Interviewer: What chemical problem does this site pose?

Designer: The target, a MoaF-like domain-containing protein, presents charged and polar loops beside strands bearing leucines and aromatic rings. An antibody Fv has to cover the greasy parts while replacing the hydrogen bonds that polar groups lose with water. All structures and outcomes here are computed predictions, not measurements.

Interviewer: The target sequence is: MDKYRNPIFSCLMAVIFWNCSPNSSPKSEGLISKTLEYDYGESVYHLTIESDSTLHWTAVQGTEKGLQGREIYRANWISKDKLFITWGEENGTGVSQVLDFEKGKVFNHLLFGRELYAGEGSIKIVKDSL

The starting Fv is: VH: DVQLQESGPSLVKPSQTLSLTCSVTGDSITNWGWSWIRKFPGNRLEYMGYVGDGDRTYYNPSLKSRISITRDTSKNQYYLDLNSVTTEDTATYYCANAPLFYWGQGTLVTVSA VL: DIVLTQSPATLSVTPGNSVSLSCRASQSVIPYLHWYQQKSHESPRLLIKYLRTLDSGIPSRFRGRGRGTRFRLSINSVETEDFGMYFCQQSFKEPVTFGGGTKLEIK

Co-folded model of the target and the binder:
């Protein structure tokens, strides 16, 4: 009977249902049109914030080179230099990250069902793509 | 669609260099990383390595310094060189893109005296 | 290197029945676990990428799943065209590695 552990608390807050709009993410506007380089060592990705709700990534080094995706994300600044950003991928992976622009680091959590991976890498802004 | 075709000798003598070419059509080789994989008798698959952007390479440590993977963007081809072969290098060799979505048909290379 | 161990080595099935093929990894590779089919004298054919996602053109009778270090490929209502070798493959960590394969054969 543990299958109803109240994963639907957001449904009990009907007034807050208004505020659960998936398209409202103005917290990333300082990064719109910028491309970030994620360097995990063997793998390198480029990620472009396209709008307040969409991003596009490409794999530029590693075994995934040539792959890309466009994702719907949510983000907010948790401090002046730290962005919390989250999206889901078509394969069912949840991605949650803290981007620390002061230290040039990314802290990356992948969630797939009950499976968790936690890792880190380096980030930097490499291009303003507009 | 991307298509890959292996070419090269089917018979190589021990101690020599095995050299194969992969010809890519349907896309520019600059758009992907490119891999070599081999399948031994007995159905064991081994990832050999890749070449990618800026001619960067990764080589399986099991092959150490015997392997070289290169590309020629003007011919839309990439290559495998495996030095100092022995009979244990007898296998079917495949080219593929880096994520292994597109594979060539494979070419059997026999190493024997 | 990450070791992928497939079992059983051979699986005999009557067409129309369902089967499940096992792949165990020496550490978690989720979601970077993929499945291939290879028939005699053919190159490997990608079936499932990133644990659960069917490649384009692959029938829905194929299903991937996994938890921890344990992964399975299910085939509902096996068809005669499904007989051949099946390999799991991980792309979590270099070098890329493959399982030893399961031969699916007619009973």

Numbering is sequential along each chain, with HC and LC marking the binder's heavy and light chains. What happens with HC N31L and HC Y50K?

Designer: HC N31 grazes target G66, while HC Y50, in CDR-H2, rests on target G62 and T63 and hydrogen-bonds to the G62 backbone. The pair is predicted to be very damaging. No reliable pose emerges, though lysine may be a poor stand-in for the ring. The parent sequence changes only when a design beats it, so it stays.

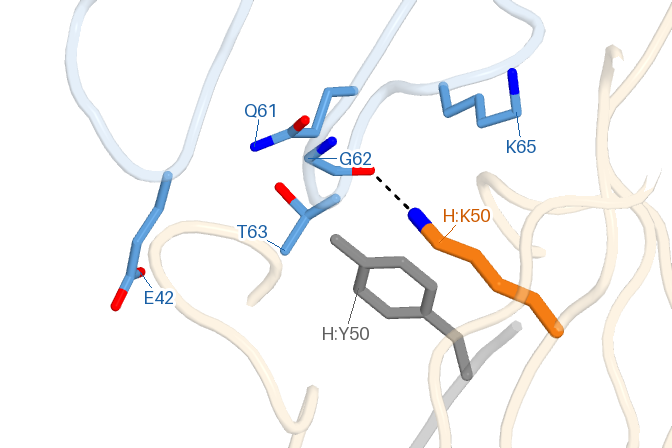
HC Y50K near target G62 and T63, with the old side chain gray, the new one orange and target residues blue. Throughout, dashed lines are the polar contacts of just the one model drawn; the text counts only contacts that most of the models share.

Interviewer: What about LC T53N with LC E94N?

Designer: LC T53 brushes target N91, and LC E94, in CDR-L3, lies against target T63 and the like-charged E42. The design comes out level. LC N53 settles on target N91 and LC N94 hydrogen-bonds to target E42, yet relieving the repulsion brings no net gain here.

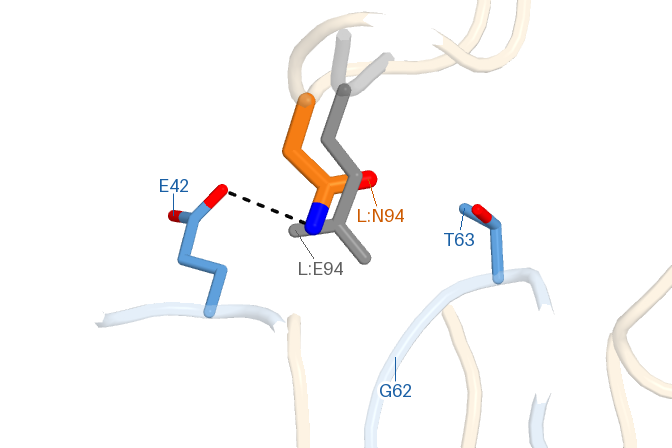
LC E94N beside target E42, G62 and T63.

Interviewer: And LC T53Y with LC S91G?

Designer: The old residues only skim target N91 and T63, respectively. This design falls far behind in the prediction, without a dependable pose. The ring might crowd the interface, or glycine might loosen CDR-L3.

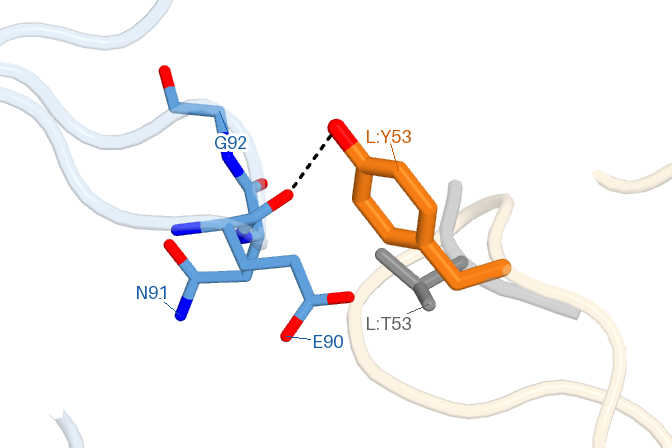
LC T53Y near target E90, N91 and G92.

Interviewer: How do HC A98L and LC L51A fare?

Designer: HC A98, in CDR-H3, touches target T63, and LC L51, in CDR-L2, touches target F112. The substitutions are predicted to be tolerated, with no gain. Neither new side chain holds a steady contact, but additions elsewhere, including LC I30 against target Y117, may compensate.

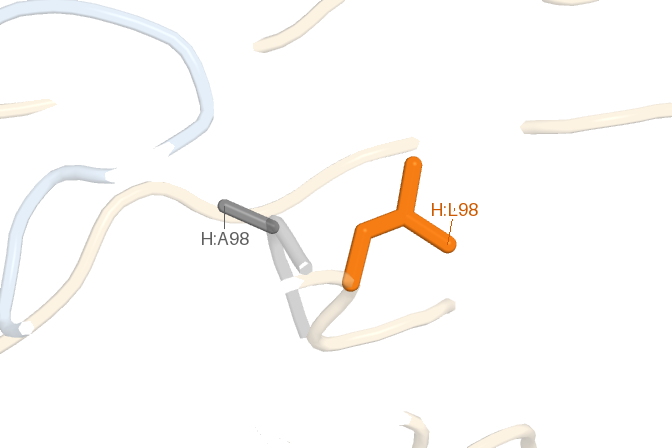
HC A98L, with the old binder laid onto the new pose and no target residue close enough to draw.

Interviewer: What of HC P99V with LC S91T?

Designer: HC P99 sits against target L67, and LC S91 just reaches target T63. The pair is expected to reduce affinity. Its pose is uncertain, so a role for proline in shaping CDR-H3 is only a guess.

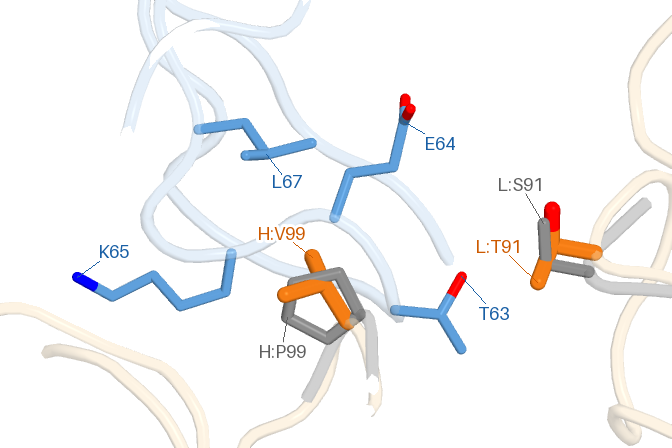
HC P99V and LC S91T with target T63, E64, K65 and L67.

Interviewer: And HC G33V with LC Y50H?

Designer: HC G33 grazes target K65. LC Y50 hydrogen-bonds to target E64 and leans on E64, L67 and N91. The design is computed to be highly unfavorable, and no trustworthy pose results. Histidine may cover that patch poorly, or valine may not fit where glycine does.

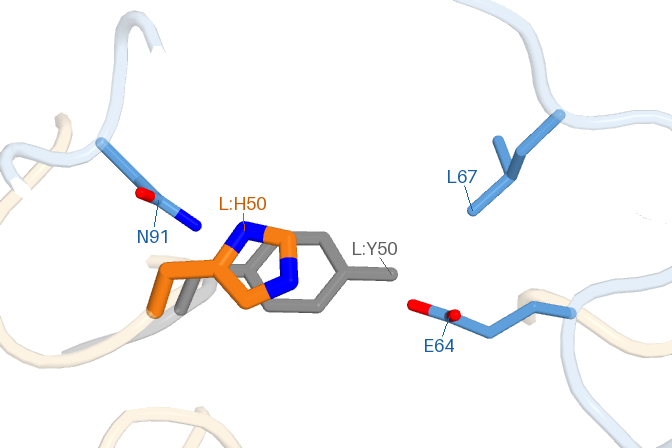
LC Y50H laid onto the earlier design's pose, near target E64, L67 and N91.

Interviewer: What follows from HC W32Q and HC Y50T?

Designer: HC W32, in CDR-H1, covers target G66 and L67, while HC Y50 holds target G62 and T63. Predicted affinity drops sharply. There is no clear pose, but removing both rings plausibly strips much of the packing around this target loop.

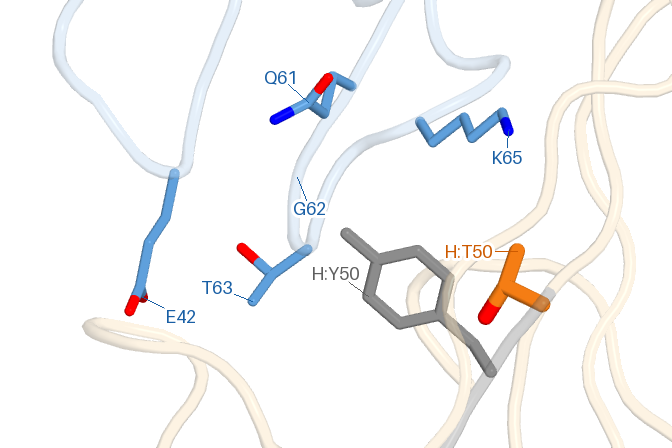
HC Y50T near target Q61, G62, T63 and K65.

Interviewer: How about HC N31E with LC S91Q?

Designer: The originals lightly touch target G66 and T63, respectively. The prediction is essentially unchanged. HC E31 stays peripheral, while LC Q91 hydrogen-bonds to the backbone and side chain of target T63. Those bonds may merely repay the cost of shedding water.

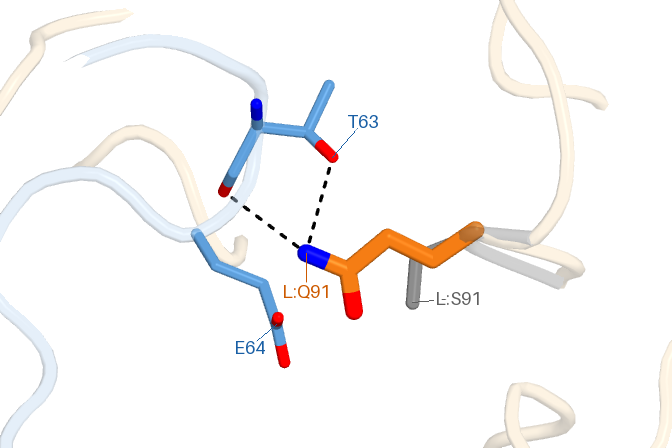
LC S91Q beside target T63 and E64.

Interviewer: And HC G52N with LC Y32R?

Designer: HC G52 skims target K65, and LC Y32, in CDR-L1, skims target E64 and L110. This design comes out ahead in the prediction and becomes the parent sequence. HC N52 lies along target K65, which gains a salt bridge to HC D53 and a backbone hydrogen bond to HC G33. LC R32 forms a salt bridge with target E64 and hydrogen-bonds to target Y45. Pairing the loop's charges probably helps, though neither substitution can be credited alone.

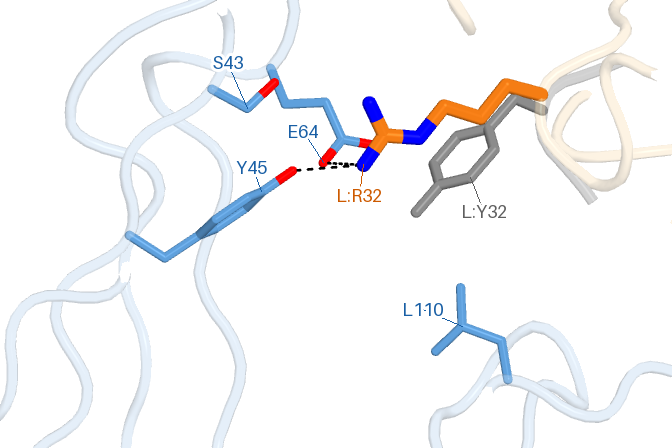
LC Y32R among target S43, Y45, E64 and L110.

Interviewer: What do HC Y50Q and LC R52P do?

Designer: In this parent sequence, HC Y50 rests on target G62 and T63, and LC R52 on target F112. The pair is computed to be neutral. HC Q50 hardly reaches the loop, but LC P52 meets target N91 and F112, so light-chain gains may offset the lost ring.

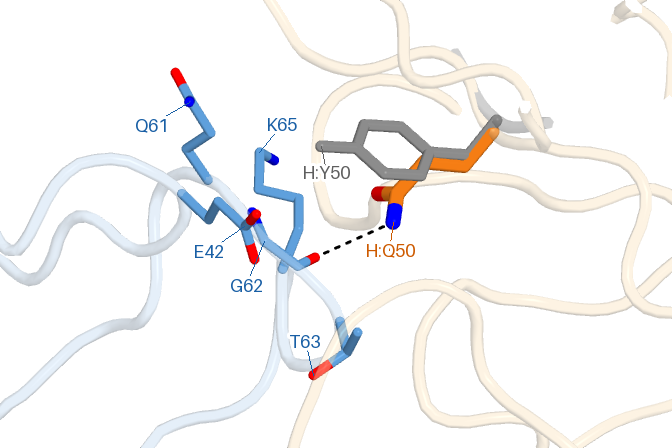
HC Y50Q near target Q61, G62 and T63.

Interviewer: And LC L51I with LC F92M?

Designer: LC L51 contacts target F112, and LC F92 contacts target Y117. The design ties with the parent sequence in the prediction. Both replacements keep those contacts, suggesting that other hydrophobic shapes can serve here.

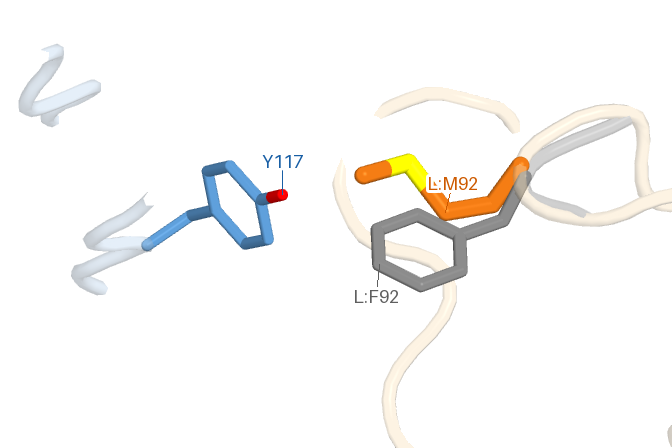
LC F92M beside target Y117.

Interviewer: What about LC P31N with LC S91A?

Designer: LC P31, in CDR-L1, lies on target F112, and LC S91 brushes target T63. The pair is predicted to be advantageous, and both enter the parent sequence. LC N31 keeps the packing and adds hydrogen bonds to target T93 and the target N91 backbone, while LC A91 makes no lasting contact. The new bonds may outweigh LC R32 losing its links to target Y45 and the E64 charge.

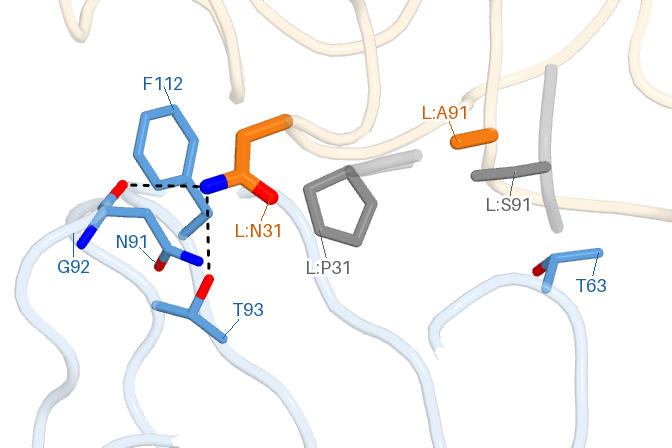
LC P31N and LC S91A with target T63, N91, T93 and F112.

Interviewer: How do HC N52G and LC E94D compare?

Designer: HC N52 now hydrogen-bonds to the target G62 backbone and touches target K65, while LC E94 lies against target E42 and T63. The design comes out behind in the prediction. Glycine gives up its predecessor's contacts, and aspartate keeps the repulsion without the packing. Either could be responsible.

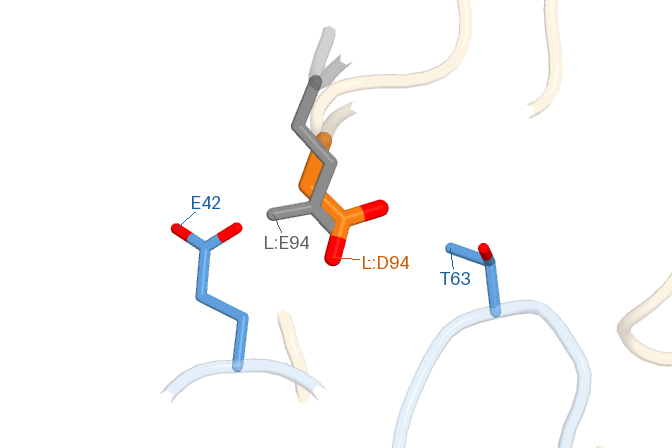
LC E94D near target E42 and T63.

Interviewer: And HC W32D with LC N31W?

Designer: HC W32 covers target G66 and L67, and LC N31 engages target N91, T93 and F112. The combination is computed to be unfavorable. The pose shifts, with LC W31 spreading across target L110, F112 and Y117 but losing the bond to target N91, and HC D32 no longer reaching target L67. Broader contact on one side apparently cannot make up for those losses.

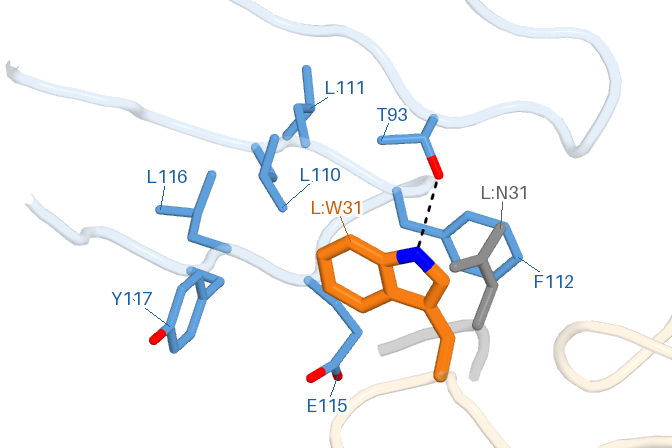
LC N31W among target T93, L110, F112, E115 and Y117.

Interviewer: What happens with HC F101L and LC N31T?

Designer: HC F101 rests on target L67, while LC N31 bonds to target N91 and T93 beside F112. Affinity is expected to stay about the same. Leucine only grazes target L67, but threonine retains the hydrogen bond to target T93 and the packing on F112, perhaps preserving enough of asparagine's role.

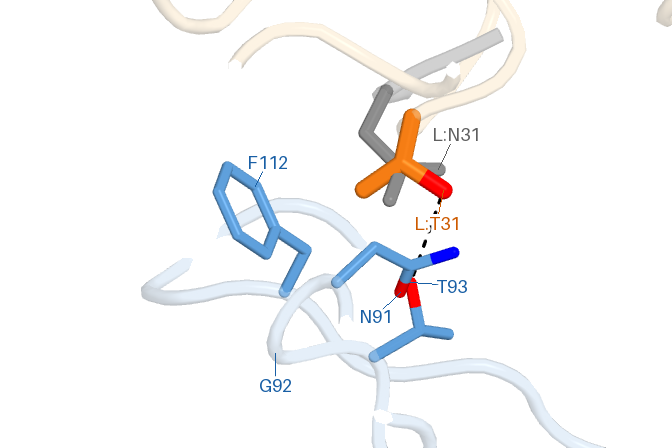
LC N31T near target N91, T93 and F112.

Interviewer: And HC A98Q with LC E94F?

Designer: Both old residues touch target T63, and LC E94 still faces the negative target E42. The pair is expected to enhance affinity greatly, and it joins the parent sequence. HC Q98 hydrogen-bonds to the target G62 backbone and lies against T63 and K65. LC F94 covers target E42, G62 and T63, and its backbone hydrogen-bonds to E42. Since the design with LC E94N removes the charge without a gain, better filling around this loop seems the likelier reason, though the two substitutions are not separated.

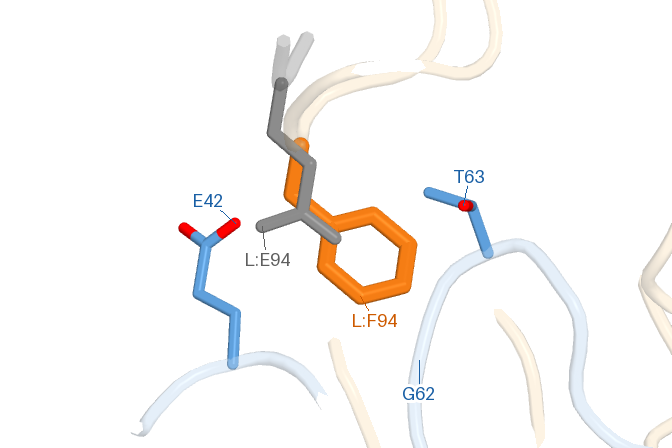
LC E94F beside target E42, G62 and T63.

Interviewer: What about HC Y50F with LC L51F?

Designer: HC Y50 now hydrogen-bonds to the target G62 backbone and leans on target K65, while LC L51 touches target F112. The design is predicted to be severely damaging. LC F51 keeps its contact, but HC F50 has no stable one, and HC N52 loses its hydrogen bonds to target V60 and K65. The hydroxyl may help organize this arrangement. However, HC Y50Q is tolerated in an earlier parent sequence lacking that bond, and the bulkier LC F51 could also contribute.

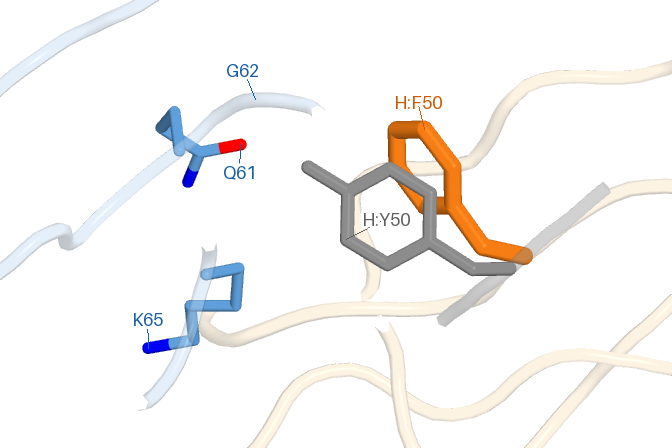
HC Y50F near target Q61, G62 and K65.

Interviewer: Which design is best overall?

Designer: The one carrying HC G52N and A98Q with LC P31N, Y32R, S91A and E94F. It comes out far ahead of the start in the prediction, with a confidently modelled interface. Its sequence is: VH: DVQLQESGPSLVKPSQTLSLTCSVTGDSITNWGWSWIRKFPGNRLEYMGYVNDGDRTYYNPSLKSRISITRDTSKNQYYLDLNSVTTEDTATYYCANQPLFYWGQGTLVTVSA VL: DIVLTQSPATLSVTPGNSVSLSCRASQSVINRLHWYQQKSHESPRLLIKYLRTLDSGIPSRFRGRGRGTRFRLSINSVETEDFGMYFCQQAFKFPVTFGGGTKLEIK

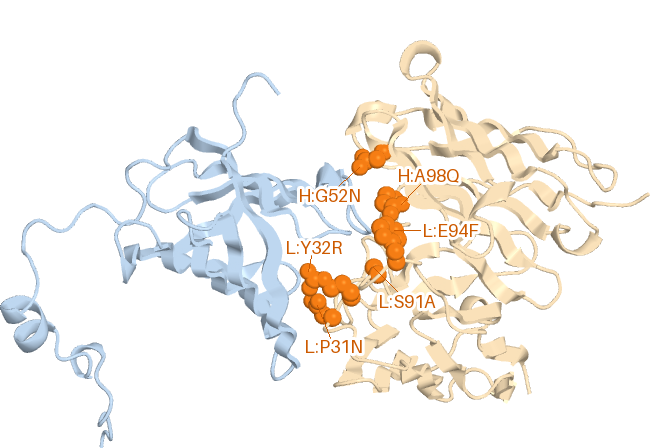
The whole final complex, with the target pale blue, the binder pale orange and side chains that differ from the start as orange spheres.

Interviewer: What does this target want from a binder?

Designer: Along target V60 to L67, the predictions favor polar partners framed by rings. HC Y50, N52 and Q98 hydrogen-bond to the backbone, while HC D53 and LC R32 pair with target K65 and E64, respectively. HC W32, HC P99 and LC Y50 cover target L67, and uncharged LC F94 fills the space beside target E42.

On the neighboring patch, they favor a small polar residue at LC 31, asparagine or threonine, for target T93, with hydrophobic side chains at LC 51 and LC 92 against target F112 and Y117.

They argue against an acid at LC 94, glycine at HC 52 and replacing the rings of HC W32 or LC Y50, and most designs altering HC Y50 fall far behind. Because the substitutions come in pairs, each of these preferences remains an inference.